# Editing a minibinder against a treble clef zinc finger protein

The target is a treble clef zinc finger domain-containing protein from the Bacillus cereus group, possibly just one domain of it: MNIIKQQETICTSSLSLLLMWVTDLATLMPELSTQWHPTKNLNLSPSQIKKSSNKKVWWLCDKGHEWKTSVGARTGKNGTGCPYCSGQRVAVGENDLATLNPYLAKEWHPYKNGDLTPNDVTKGSHIKVWWVCKIGHEWESRIANRNNGNGCPHCRKAKLNK

The starting design is an 89-residue minibinder: DLKTELETMIEASKILIKENTEEIKILKKKIEAVKKDKKLSEKVRKIQVWQKKMHIQYPKTAIKKLKIMIKILKIMLKKYKILQKIQNQ

Modelled complex:
């Protein structure tokens, strides 16, 4: 093996070791690593994990929301952010229907929705639930449609017939 | 080739240093904002400052590792160029 080929082989082996050393999450994604939960990940740090890891870890966003998801779920091209800031998860007292639209929450059906309450959903939820208007009409409608202004269909029909 | 690969890795490492340096600046600004936030209790303010100071250690460590990596890569590149000259004689 000539000197150039031997040196290229040594360089390639050295490059592989160097890449292993600097391809941790902290090095590759410093902005994401600042959302690493400071106390709920025990001794695991972003310097000890690869950005594609399936390991689920705790995150903390700038608004103080905490959640657990895999490193790979955060790092992909369409990587997820904080589920509470995006409205994908309910933060009771923040983005729940009872907090953001208490007047609409008062029309929540008292017993046809099972265990589901206005504290368990966001105002943009596509779940169909039962409502009762001030007159006592009952109907099923998506929460998002109600929040966008769609009211009781029976009251609306009565107005049109007058 | 190896020369191009080494040069590409040096440039990528410089970019990562710049990104990690910017993150430190952002974190330092956030620490100063927390210190001035009169709505926070003294205890909460101290905890939040401590948490953000801990987060600064990640990009600091990354920058140290990347600077060492660039130094090694430059040595490899220089050695390769010398050997290439010897072979061409």
């Amino acid at each position: 093996m000539n000197i150039i080929k031997q040196q290229e082989t040594i360089c390639t082996s050295s490059l592989s070791l160097l890449l292993m050393w600097v391809t941790d999450l902290a090095t590759l994604m410093p902005e994401l690593s600042t959302q690493w939960h400071p106390t709920k990940n025990l001794n695991l740090s972003p310097s000890q994990i690869k950005k594609s890891s399936n390991k689920k870890v705790w995150w903390l966003c700038d608004k103080g929301h905490e959640w657990k998801t895999s490193v790979g779920a955060r790092t992909g091209k369409n990587g997820t952010g904080c589920p509470y800031c995006s409205g994908q998860r309910v933060a009771v007292g923040e983005n729940d229907l009872a907090t953001l639209n208490p007047y609409l929450a008062k029309e929540w059906h008292p017993y046809k929705n099972g265990d589901l309450t206005p504290n368990d959903v966001t105002k943009g939820s596509h779940i169909k639930v039962w409502w009762v208007c001030k007159i006592g009409h009952e109907w099923e409608s998506r929460i998002a449609n109600r929040n966008n202004g769609n009211g009781c269909p029976h009251c609306r029909k009565a107005k049109l017939n007058k | 080739d190896l020369k191009t690969e080494l040069e590409t890795m040096i440039e990528a490492s410089k970019i990562l240093i710049k990104e990690n340096t910017e993150e430190i600046k952002i974190l330092k600004k956030k620490i100063e904002a927390v210190k001035k936030d009169k709505k926070l209790s003294e205890k909460v303010r101290k905890i939040q400052v401590w948490q953000k100071k801990m987060h600064i250690q990640y990009p600091k460590t990354a920058i140290k590792k990347l600077k060492i990596m660039i130094k090694i890569l430059k040595i490899m590149l220089k050695k390769y160029k010398i050997l290439q000259k010897i072979q061409n004689q």

The binder lays two helices across a largely helical site. On the target, L15, L18, L19, W21 and V22 form a hydrophobic patch, with Q7 and E8 toward one end of the interface and P30, T34 and D62 toward the other.

All structures and outcomes here come from computational prediction, not measurement, and real binding may differ. Each mutant is built on and compared with the best design so far, called the reference.

## Q to R at position 87

Binder Q87 rests against target I4. Is a colleague right that R here weakens binding?

Prediction: No, binding is comparable, and the reference stays. R87 forms a salt bridge with target E8, while binder L2 and Y80 lose their contacts with E8. The gain and losses may cancel.

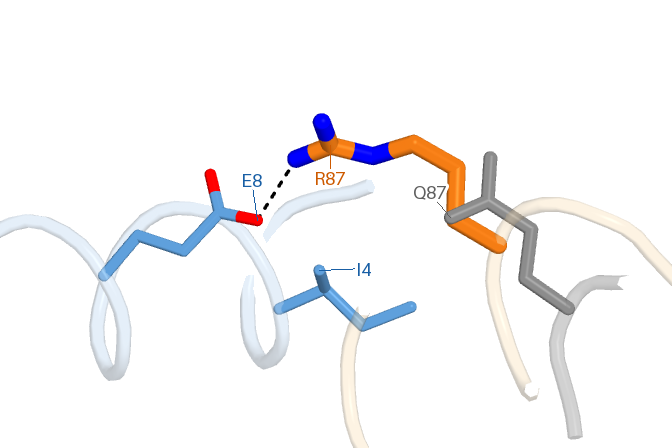
Q to R at position 87 near target I4 and E8, with the old side chain gray, the new one orange and target residues blue. Each close-up shows one of several predicted models, with close polar atoms joined by dashes; the text goes by what most predictions agree on, which may be fewer bonds.

## E to D at position 5 and Y to S at position 58

Binder E5 grazes target L15, and binder Y58 lies against target P46. Is binding lost with D and S in their places?

Prediction: Yes, modelled binding declines, and neither edit is kept. No reliable pose emerges. Losing the aromatic ring is a plausible cause, but the two edits cannot be separated.

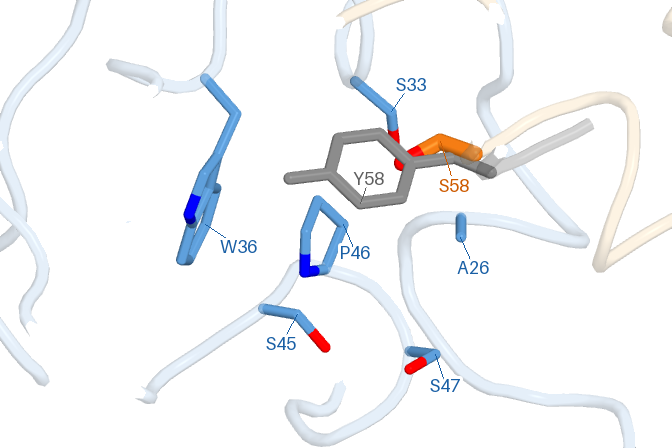
Y to S at position 58, with target S33, W36 and P46.

## Q to L at position 51

Binder Q51, in the second helix, only brushes target P38. Does L leave binding better or worse?

Prediction: Better, and this mutant becomes the reference. L51 nestles against target P38 and L60, and binder M54 also reaches P38. A nonpolar side chain probably suits these nonpolar neighbors.

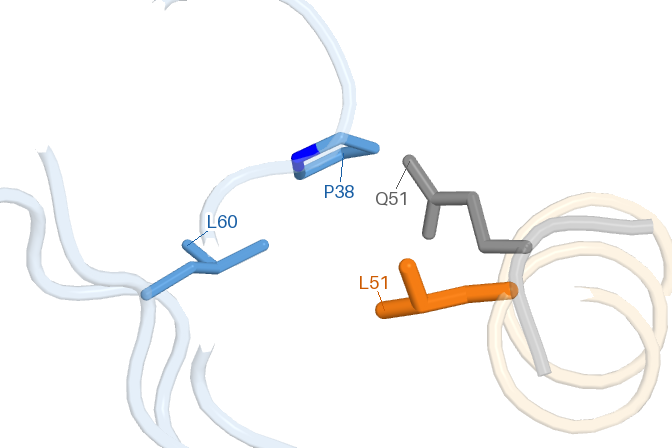
Q to L at position 51, with target P38 and L60.

## L to G at position 66 and I to F at position 68

Binder L66 contacts target V22 and T27, while binder I68 leans on target W21. Is it true that the mutant with G and F binds more poorly?

Prediction: Yes, far more poorly, so it is dropped. It cannot be placed with confidence. Glycine removes a side chain and tends to destabilize helices, while phenylalanine may crowd target W21; either could be responsible.

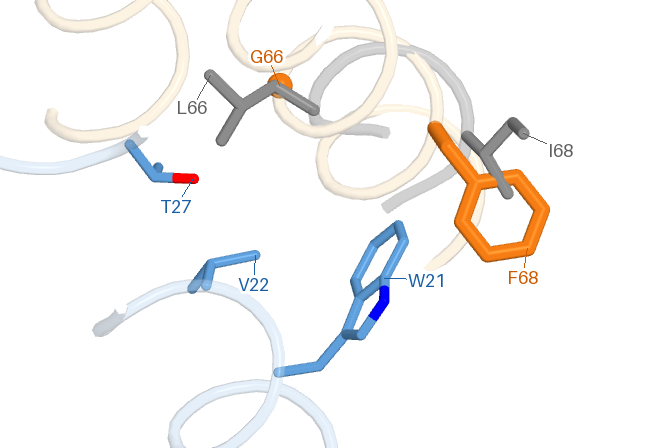
L to G at position 66 and I to F at position 68, with target W21, V22 and T27.

## E to Q at position 23 and L to R at position 27

In the binder's first helix, E23 meets target P30 and E31, and L27 meets target T34. Do Q and R cost any binding?

Prediction: No, computed binding is preserved, and the reference is unchanged. Both new residues keep the same partners, which suggests that these contacts depend little on charge.

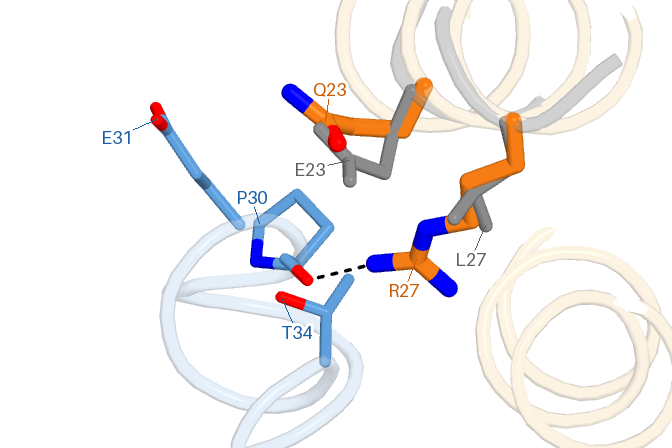
E to Q at position 23 and L to R at position 27, with target P30, E31 and T34.

## L to Q at position 66

Binder L66 sits against target V22 and T27. Is binding better or worse with Q?

Prediction: Worse, so L stays. Q66 keeps target T27 but loses V22, and a new hydrogen bond from binder K65 to the backbone of target S47 does not appear to compensate. A polar amide is probably a poor partner for valine.

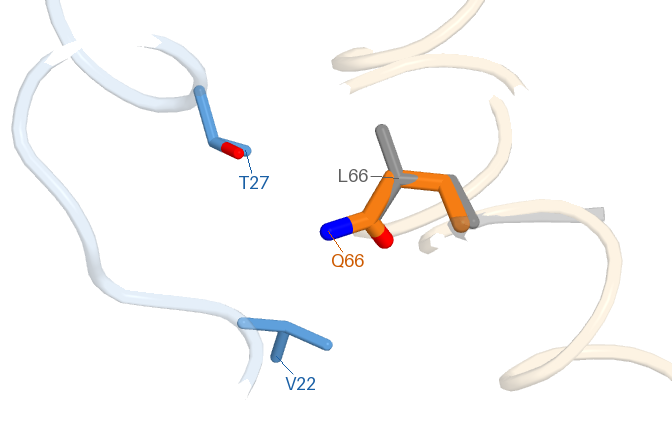
L to Q at position 66, with target V22 and T27.

## L to M at position 2

Binder L2 touches target E8 and C11. A colleague expects M to bind more poorly. Do you agree?

Prediction: No, binding is comparable, and L is retained. M2 touches the same residues, so one flexible hydrophobic side chain seems able to replace another here.

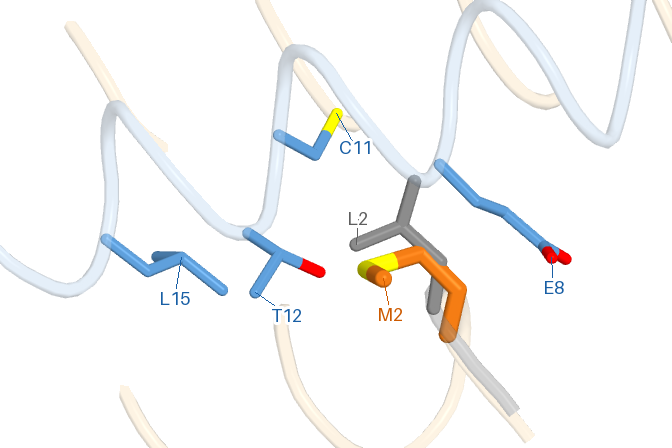
L to M at position 2, with target E8, C11, T12 and L15.

## E to D at position 23

Binder E23 lies along target P30 and E31. Is binding lost with D?

Prediction: Yes, expected binding declines, and the edit is discarded. D23 keeps only target P30, although binder Q48 gains a hydrogen bond to the backbone of target D62 and binder K52 a salt bridge with it. Since the charge is unchanged, shorter reach or aspartate's lower helix propensity may be the cause.

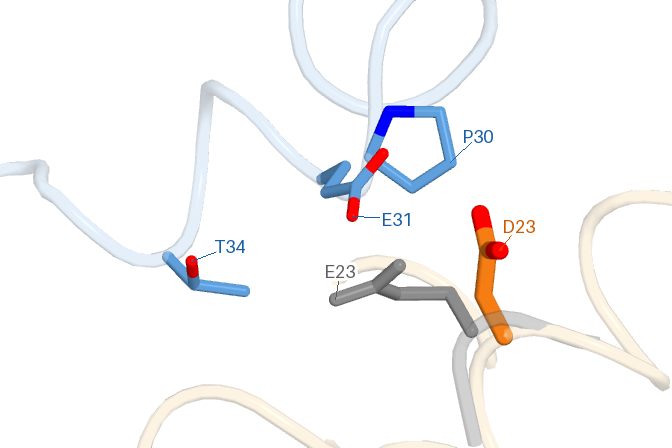
E to D at position 23, with target P30, E31 and T34.

## Y to F at position 58 and K to E at position 79

Binder Y58 rests on target P46, and binder K79 hardly reaches target Q7. With F and E in their places, does the mutant bind the target better or worse than the reference?

Prediction: Better, and both edits join L51 in the reference. F58 contacts target S33 and W36 as well as P46, and E79 hydrogen-bonds to target Q7. Shedding the hydroxyl may let the ring settle more closely, but neither edit can be credited alone.

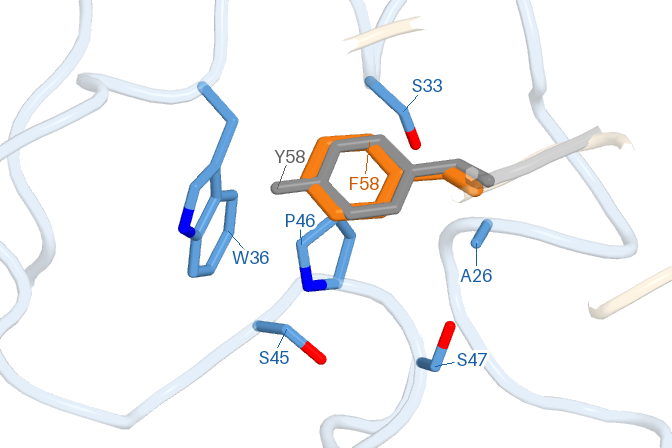
Y to F at position 58, with target S33, W36 and P46.

## L to M at position 2 and L to Q at position 51

Binder L2 contacts target E8 and C11, and binder L51 contacts target P38. Is a colleague right to expect poorer binding with M and Q?

Prediction: Yes, much poorer, and the reference stands. Both residues keep their partners, but binder M54 loses target P38. Because M2 was neutral earlier, suspicion falls on Q51.

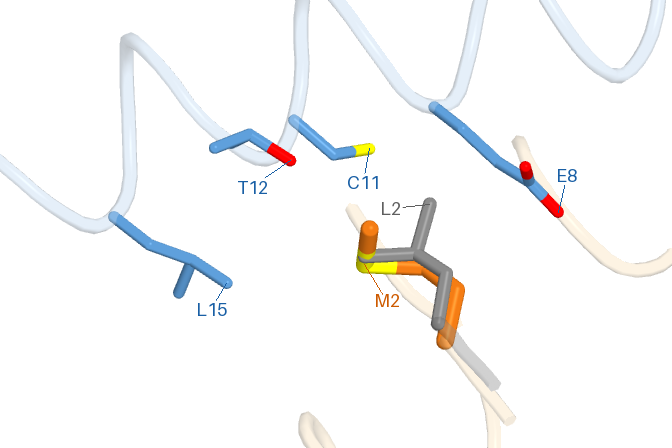
L to M at position 2, with target E8, C11, T12 and L15.

## L to Q at position 51

Binder L51 lies against target P38. Is binding lost when Q here is the only edit?

Prediction: Yes, modelled binding falls sharply, so the mutant is set aside. Q51 still touches target P38, but binder M54 loses P38 and binder F58 loses target W36. In this pose, leucine appears to support the packing of its neighbors.

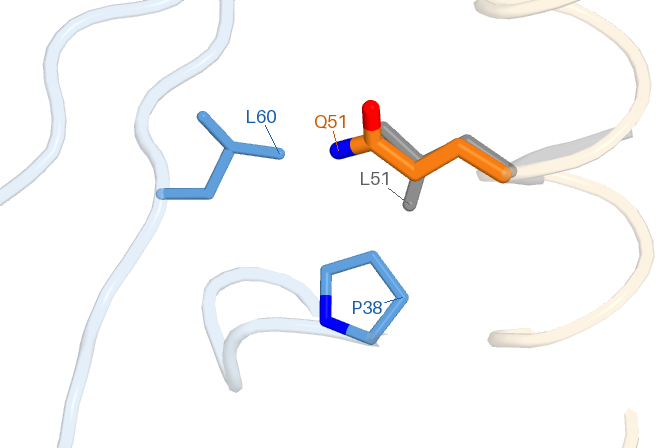
L to Q at position 51, with target P38 and L60.

## L to I at position 66

Binder L66 fits against target V22 and T27. Does its isomer, I, bind better or worse?

Prediction: Far worse, and L remains. Like Q66, I66 keeps target T27 and loses V22, though binder M76 gains target S14. Hydrophobicity alone seems insufficient: branching next to the backbone may keep isoleucine from reaching where leucine does.

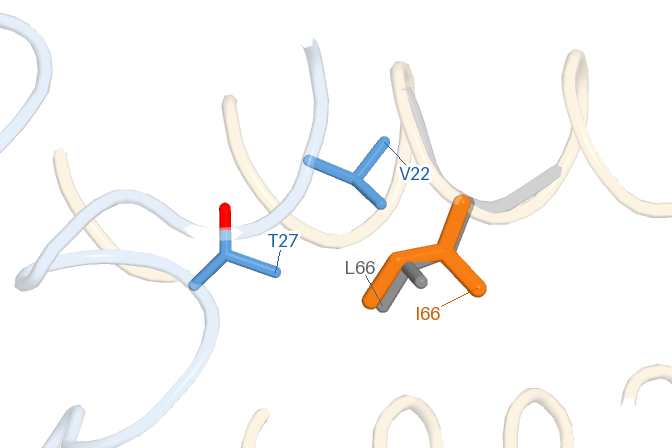
L to I at position 66, with target V22 and T27.

## L to H at position 6 and N to Q at position 20

Binder L6 covers target L15. Binder N20 hydrogen-bonds to the backbone of target T27 and touches P30. Is it true that H and Q weaken binding?

Prediction: Yes, greatly, and both are rejected. With no trustworthy pose, the cause is uncertain. Histidine may be too polar for target L15, or the longer amide may misplace the hydrogen bond.

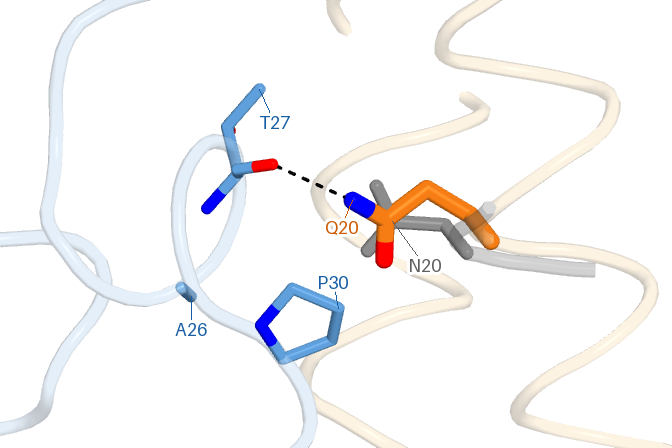
N to Q at position 20, with target A26, T27 and P30.

## L to I at position 2 and E to Y at position 23

Binder L2 meets target E8 and C11, while binder E23 meets target P30, E31 and T34. Does binding suffer with I and Y?

Prediction: Yes, computed binding declines, and neither is carried forward. Both keep their partners, but target W36 loses its contact with binder F58 and its backbone hydrogen bond with binder H55. The bulky tyrosine might nudge the second helix, though I2 could also contribute.

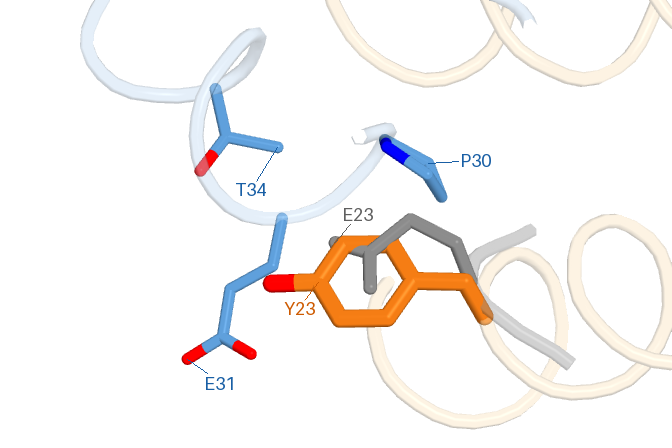
E to Y at position 23, with target P30, E31 and T34.

## L to Q at position 51 and P to V at position 59

Binder L51 touches target P38, while binder P59, within the second helix, has no lasting target contact. Is binding better or worse with Q and V?

Prediction: Better, and this mutant becomes the reference. The pose shifts. Q51 hydrogen-bonds to the backbones of target T34 and L60 and lies against T34 and D62, while V59 meets target P30. Binder V44 gains target K63, and binder I47 and Q48 engage target D62. In the first helix, binder L16 and N20 lose their contacts.

Q51 alone was strongly unfavorable in the same reference, so V59 makes the difference. Removing a helix-kinking proline may permit a pose in which glutamine finds polar partners.

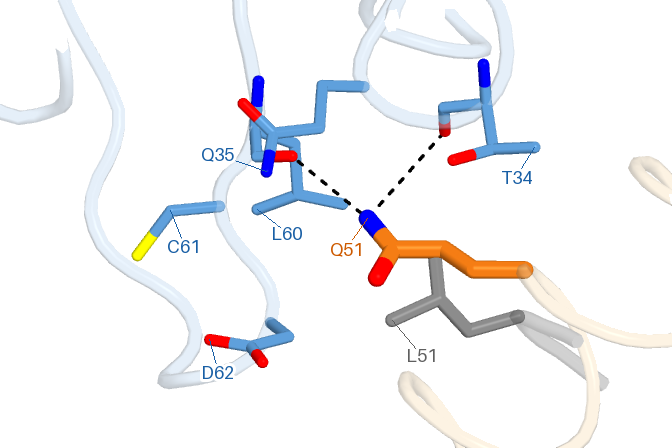
L to Q at position 51, with the old binder laid onto the new pose beside target T34, L60 and D62.

## Q to M at position 48 and E to A at position 79

Binder Q48 rests on target D62 and hydrogen-bonds to its backbone, while binder E79 now just skims target Q7. Is a colleague right that M and A bind more poorly?

Prediction: No, binding is comparable, and the reference holds. M48 touches target D62 without the hydrogen bond, and A79 has no steady partner. Neither polar side chain seems essential in this pose.

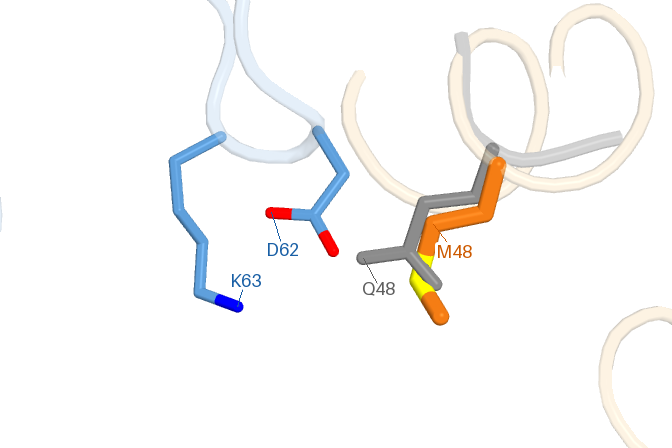
Q to M at position 48, with target D62 and K63.

## A to S at position 62 and L to A at position 83

Binder A62 makes glancing contact with target T27, and binder L83 leans on target Q7. Do S and A leave binding better or worse?

Prediction: Neither; binding looks about equal, and the edits are not adopted. Both contacts persist, and binder Q87 gains a hydrogen bond to the backbone of target I3. These positions may contribute little.

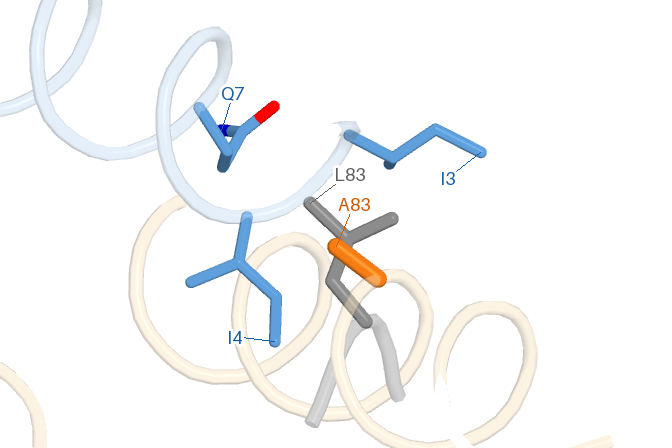
L to A at position 83, with target I3, I4 and Q7.

## The final design

The best design overall is: DLKTELETMIEASKILIKENTEEIKILKKKIEAVKKDKKLSEKVRKIQVWQKKMHIQFVKTAIKKLKIMIKILKIMLKEYKILQKIQNQ

It carries Y to F at position 58, P to V at position 59 and K to E at position 79, with position 51 back at its original Q. It is predicted to bind far better than the starting design, with a confidently modelled interface.

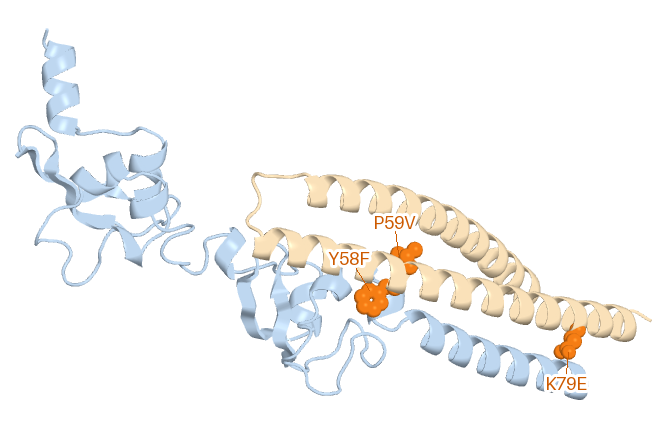
The final complex, with the target pale blue, the binder pale orange and side chains that differ from the start as orange spheres.

## What this target wants from a binder

The predictions favor nonpolar cover for the target's hydrophobic patch, supplied by binder L6, M9, I68, M69, I72 and M76, alongside a salt bridge from binder K65 to target D24. Leucine is preferred at binder position 66 over polar Q or beta-branched I, although those comparisons precede the pose shift and L66 is not among the final contacts.

Toward target P30, T34 and P46, the favored design places a plain aromatic ring at binder position 58 and valine rather than proline at 59. Position 51 depends on the pose: with P59 it favors leucine against target P38, whereas with V59 glutamine succeeds, reaching the target's backbone.

Binder positions 2, 27, 48, 62, 79, 83 and 87 each tolerate at least one substitution, and position 23 accepts Q. The predictions argue against D at 23, and against the paired edits that put S at 58, G at 66 with F at 68, H at 6 with Q at 20, or I at 2 with Y at 23.